The target is a LysR family transcriptional regulator from Hyphomicrobiales, possibly just one domain of it. The site is mostly helical, taking in the start of the chain and a long stretch near its end, and mixes nonpolar and charged side chains.

Target sequence: MLIHDLQHFIVLARERNFIRAAEACNVTKAVVETSICDLEKYLEAPLISTRSSPVTLTARGEKALLWARKIIDEYEMMQAELSRTRRQ

The starting design is a 73-residue minibinder with three helices: MSEEEEEEEELEKLVEAMLKLIEELAKDLSPETLEQLKKLAEELKRNPKNEEARRIAAFFKRVYAAMKMLAKA

Backbone model:
Amino acid sequence: MLIHDLQHFIVLARERNFIRAAEACNVTKAVVETSICDLEKYLEAPLISTRSSPVTLTARGEKALLWARKIIDEYEMMQAELSRTRRQ
Amino acid sequence: MSEEEEEEEELEKLVEAMLKLIEELAKDLSPETLEQLKKLAEELKRNPKNEEARRIAAFFKRVYAAMKMLAKA
């Protein structure tokens, strides 16, 4: 699911370490790696430049990160509104 | 042309856009979120002045727009 892949990508960019990102997301390292692979397939471009710690992004990865943050911010606000509507 | 008729047309366009965007983003949304959004679209049809449903529809449109920008960048 694209939303989970974007969430994992944002955390990876913050932690700059696949193992720490996996821990922060409560998933395995393999799940984070699959999320990045799927996201790169979706965007038809590499997002990660250096995979060993510290992890670094390509130029396309930096651009994708900006939009990923925007998407997740709006998505979370939408879900918060949905929870408020459900409780009413 | 009255303001009331223009507002009704805007709402109808919003509901139609919301339903279309739900369909386009189905793979990217959880089944729970999809169900909730569909219920809110129906709520807008029944109660066009529901401000909470309108706010959620606006968030949904912004999410979709940002996803399109992600794909273009």

Nothing here has been measured; every structure and outcome is a computed prediction. Each trial makes substitutions in the current lead, initially the starting design, and is compared with it.

## Trial 1: Q36I and F60W

With Q36I and F60W, predicted affinity falls. Position 36, in binder helix 2, still rests against target L82, and position 60, in helix 3, against target M78, but binder T33 loses its hydrogen bond to target Q79. Neither substitution finds a new partner, and their effects cannot be separated here.

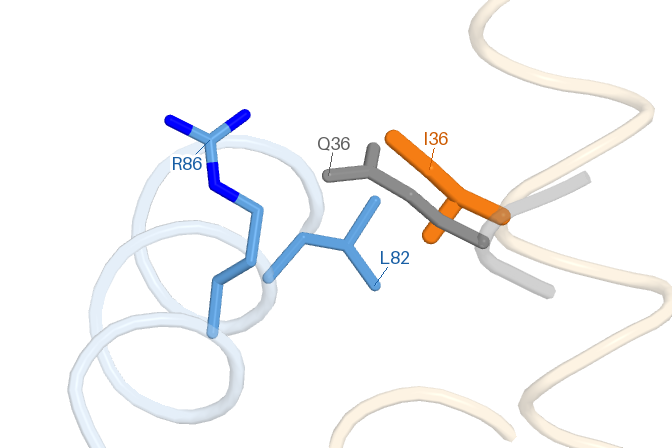
Q36I beside target L82 and R86, with the old side chain gray, the new one orange and target residues blue. Here and below, any dashes link polar atoms that lie close in one sampled model; some don't hold up in repeat predictions, and the text doesn't count them.

## Trial 2: R62K and L70Y

R62K with L70Y ranks far lower, and no reliable bound arrangement emerges. In the lead's helix 3, R62 forms a salt bridge with target E74, while L70 nestles among target L6, L43, A64, W67 and I71. Tyrosine may be too large and polar for that pocket, though lysine could also contribute.

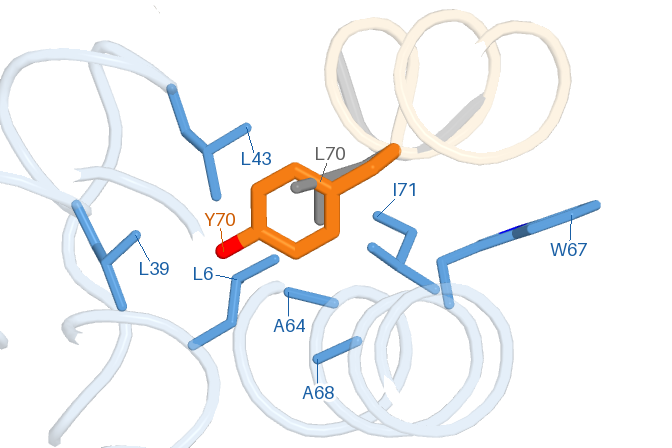
L70Y among target L6, L43, A64, W67 and I71.

## Trial 3: E52H and R62H

E52H and R62H together are predicted to be tolerated, with little net change. In helix 3, position 52 goes from grazing target T85 to hydrogen bonding with it and E81. H62 stays against target E74 without the salt bridge, and binder T33 loses its bond to target Q79. Gains and losses may cancel.

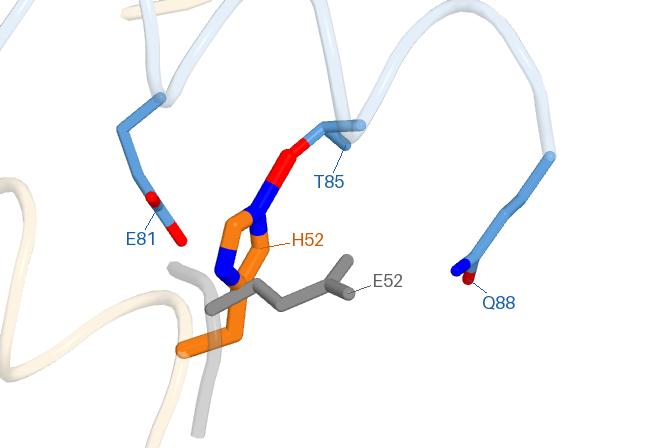
E52H near target E81, T85 and Q88.

## Trial 4: K27Y

K27Y leaves predicted binding about the same. Either side chain at this helix 1 position only brushes target M1, suggesting it matters little. Binder V63 loses contact with target Y75 at no evident cost.

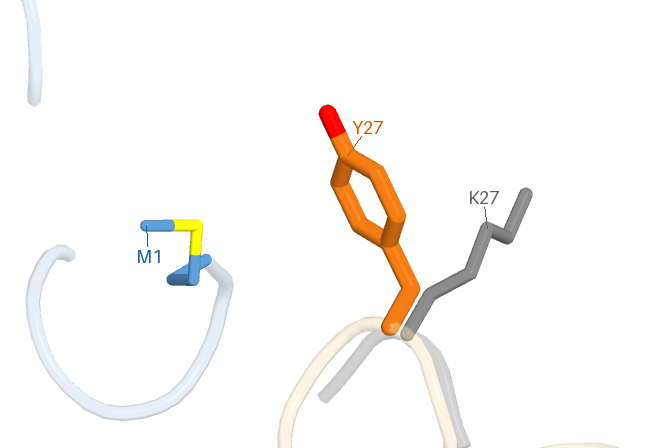
K27Y next to target M1.

## Trial 5: Q36N and A73D

Q36N plus A73D ranks about level with the lead. N36 keeps the contact with target L82. At the binder's tip, D73 retains a backbone hydrogen bond to target R60 and adds a salt bridge to K63, which the backbone of binder K72 also engages. Such bonds may earn little where water competes for them.

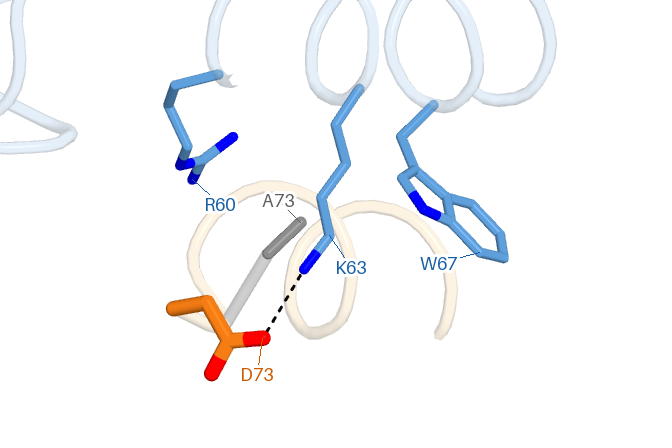
A73D with target R60, K63 and W67.

## Trial 6: D28L

D28L is predicted to bind worse. Aspartate, in helix 1, lies against target L2; leucine keeps that contact, adds a backbone hydrogen bond to L2 and reaches target Y42. The contacts do not explain the decline.

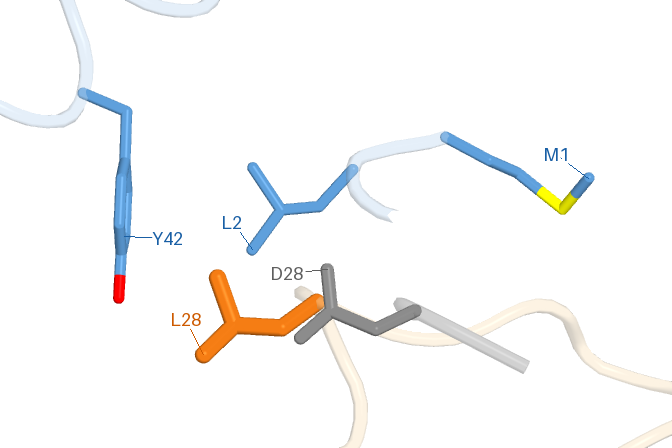
D28L beside target M1, L2 and Y42.

## Trial 7: F59H and A73N

Predicted affinity rises with F59H and A73N, and this design becomes the current lead. In helix 3, H59 keeps phenylalanine's contacts with target M77 and M78, gives up E81 and hydrogen bonds to E74. A polar ring plausibly suits this border between methionines and acids.

The backbone bond at binder position 73 moves from target R60 to K63. Binder K72 gains backbone bonds to both, and binder E52 bonds to target T85. Neither substitution can take sole credit.

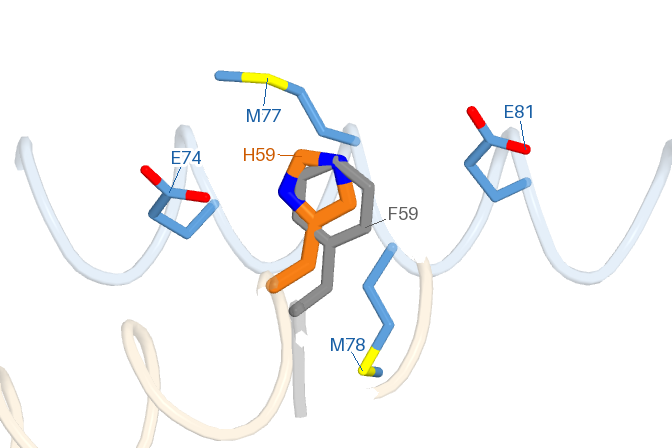
F59H among target E74, M77, M78 and E81.

## Trial 8: F60W

For F60W alone, predicted binding is weaker. Tryptophan keeps target M78 and reaches Y75, and binder I56 gains contact with M78, but binder L29 and V63 both lose Y75. The larger ring seems to displace its neighbours, which may also have mattered in trial 1.

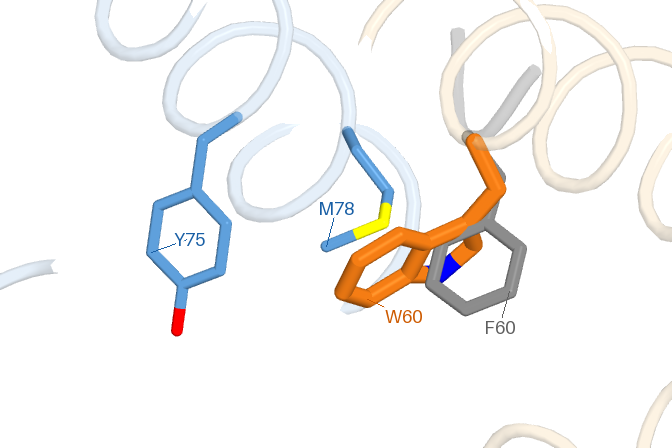
F60W with target Y75 and M78.

## Trial 9: L70E

L70E is predicted to be damaging. Leucine fills the target's nonpolar pocket, whereas glutamate only skims W67. Binder M69 also loses target W67, and the bonds from binder E52 and K72 to target T85 and R60 disappear. The cost of burying a charge probably keeps glutamate out.

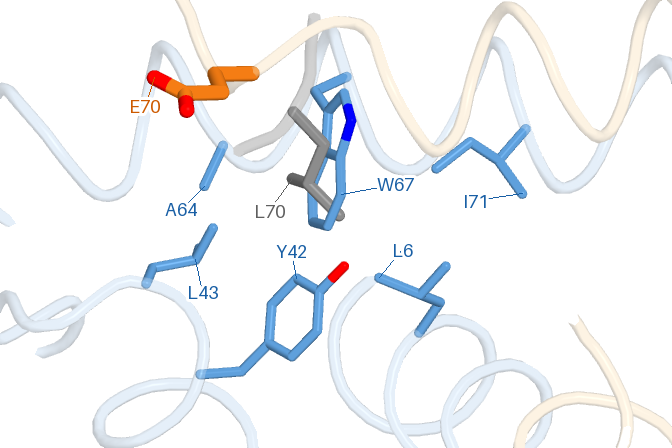
L70E near target L6, Y42, L43, A64, W67 and I71.

## Trial 10: A66G and M69A

The pair A66G and M69A ranks higher and is carried forward as the current lead. Both shrink helix 3 side chains. A66 lay against target W67, K70 and I71, while glycine only grazes W67 and I71; A69 still meets W67. Binder A71 gains target Y42, although binder K72 loses its backbone bonds to target R60 and K63. Less bulk may let the helix settle better, but the individual contributions are unknown.

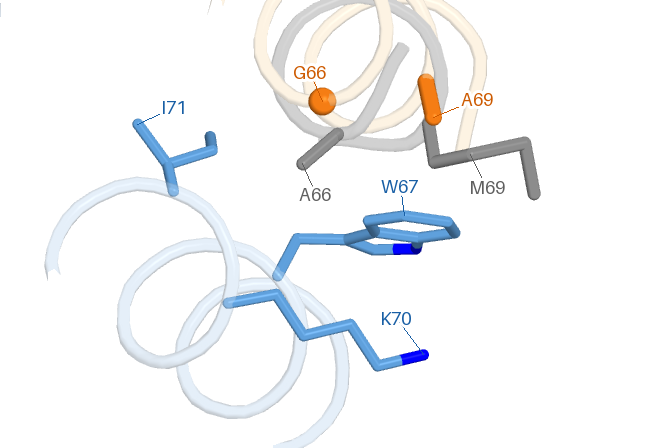
A66G and M69A facing target W67, K70 and I71.

## Trial 11: Q36E

Q36E makes no clear difference to predicted affinity. Glutamate keeps the contact with target L82 and adds a salt bridge to R86. As in trial 5, an extra charge pair brings no apparent reward.

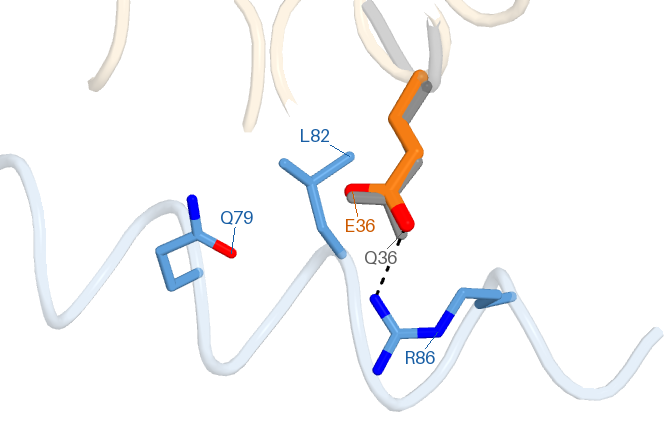
Q36E near target Q79, L82 and R86.

## Trial 12: R55K and G66P

R55K with G66P is predicted to bind far worse, and the complex cannot be modelled with confidence. In the lead, binder R55 forms a salt bridge with target E81. Lysine keeps the charge with less reach, while proline lacks the backbone NH that helix 3 needs. Helix disruption is the likelier cause, though it is not isolated.

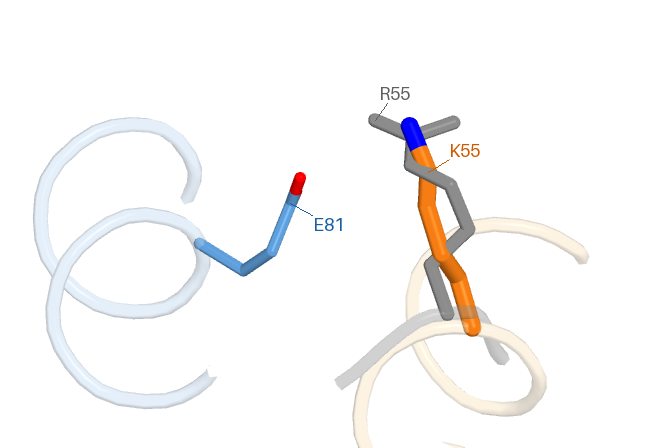
R55K beside target E81.

## Trial 13: L29H and M67F

Predicted affinity falls sharply with L29H and M67F. In the binder loop after helix 1, L29 lay against target I3 and Y75; histidine finds no lasting partner. In helix 3, F67 keeps methionine's contacts with target L2, I3 and I71 and adds L6. Binder D28 loses target L2, and binder T33 its bond to target Q79. Lost nonpolar contact, crowding by the ring, or both could be responsible.

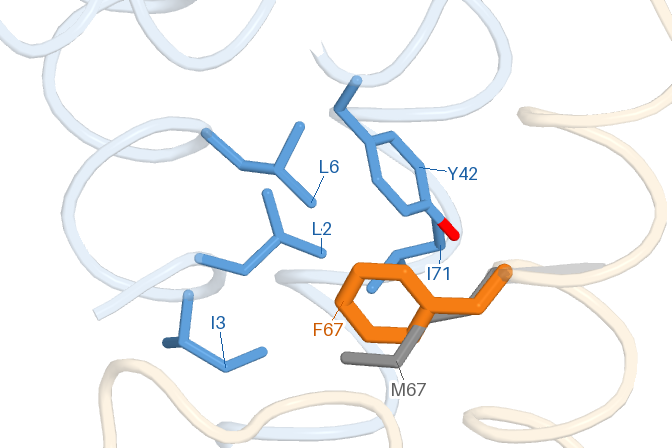
M67F among target L2, I3, L6, Y42 and I71.

## Trial 14: L70D and N73D

L70D and N73D make predicted binding far weaker, leaving the binder's placement uncertain. The lead has L70 in the target's pocket and N73 against target K63. Since D73 was tolerated in trial 5 and a charge at position 70 was damaging in trial 9, suspicion falls mainly on L70D.

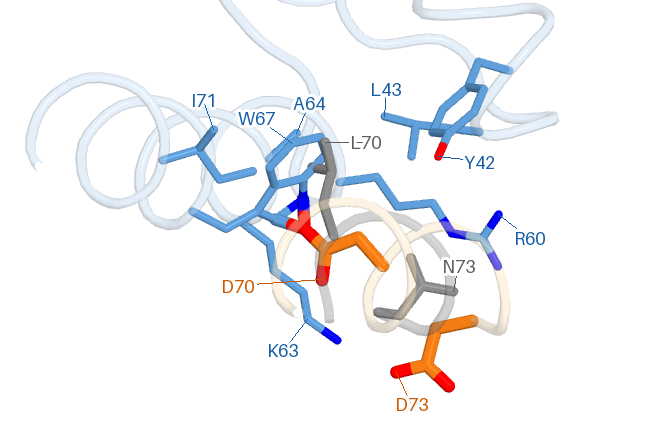
L70D and N73D near target L43, R60, K63, A64, W67 and I71.

## Trial 15: D28L and Q36W

D28L combined with Q36W ranks far lower. L28 touches target L2, as aspartate did, and W36 extends from target L82 to R86. D28L was already unfavorable alone, and tryptophan may add to the penalty, but the contacts offer no clear reason.

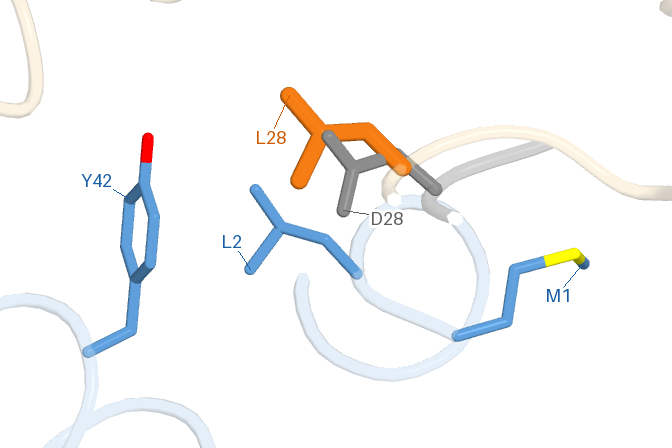
D28L with target M1, L2 and Y42.

## Trial 16: F60M

F60M is predicted to be advantageous and gives the new current lead. Methionine meets target M78 as phenylalanine did, so the differences lie elsewhere. Binder L25 gains target I3 and Y75, and binder D28 hydrogen bonds to the backbone of target I3. Binder L29, T33 and L37 lose target I3, Q79 and M78, respectively. A slimmer, flexible side chain may let helix 1 approach more closely, consistent with tryptophan's poor showing here.

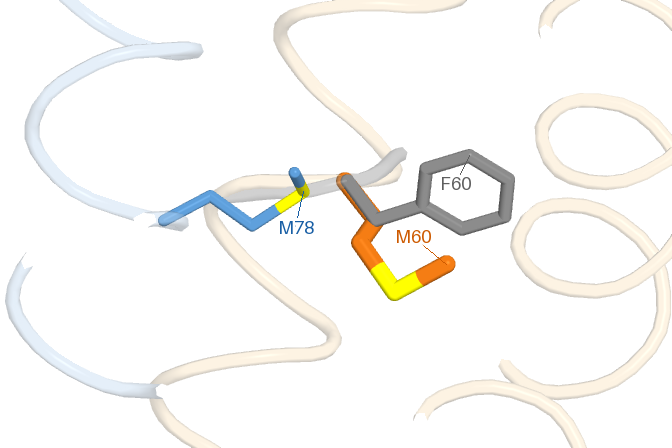
F60M against target M78.

## Trial 17: D28T and A69V

With D28T and A69V, predicted binding is weaker. Binder D28 touched target M1 and I3 and hydrogen bonded to the backbone of L2 and I3; threonine keeps only the side contact with I3. V69 still meets target W67, but binder L25 loses target I3 and Y75. Aspartate's charge probably suits the exposed backbone NH groups at the start of the target helix, which would also fit leucine's results, although valine may share the blame.

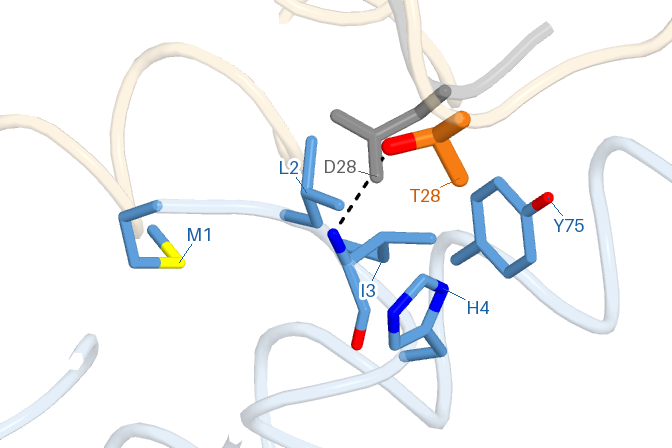
D28T near target M1, L2, I3, H4 and Y75.

## The final design

The best design overall comes from trial 16. It carries F59H, F60M, A66G, M69A and A73N, ranks far higher than the start and has a confidently predicted interface.

Final sequence: MSEEEEEEEELEKLVEAMLKLIEELAKDLSPETLEQLKKLAEELKRNPKNEEARRIAAHMKRVYAGMKALAKN

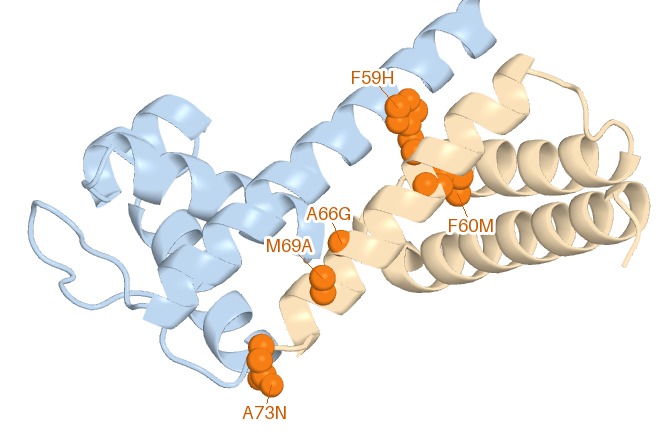
The final complex, with the target pale blue, the binder pale orange and side chains that differ from the start as orange spheres.

## What this target wants

The predictions favor a nonpolar strip along binder helix 3, anchored by L70 in the pocket of target L6, L43, A64, W67 and I71. Binder M67, V63 and I56 continue the strip toward target L82, with flexible methionine preferred at 60, against target M78. Binder L25 and L29 cover target Y75. Small residues at binder positions 66 and 69 are favored as a pair near target W67.

Around that strip, the predictions favor binder D28 at the backbone of target L2 and I3, and H59, tested only alongside N73, at target E74. Binder R55 and R62 pair with target E81 and E74, though the latter bridge may be dispensable. Added salt bridges from binder positions 36 and 73 bring no clear gain.

The clearest things to avoid in the binder are a charge at 70, tryptophan at 60 and leucine at 28. Tyrosine at 70, proline at 66, histidine at 29, phenylalanine at 67 and tryptophan at 36 are also suspect, but each was tested only with another substitution.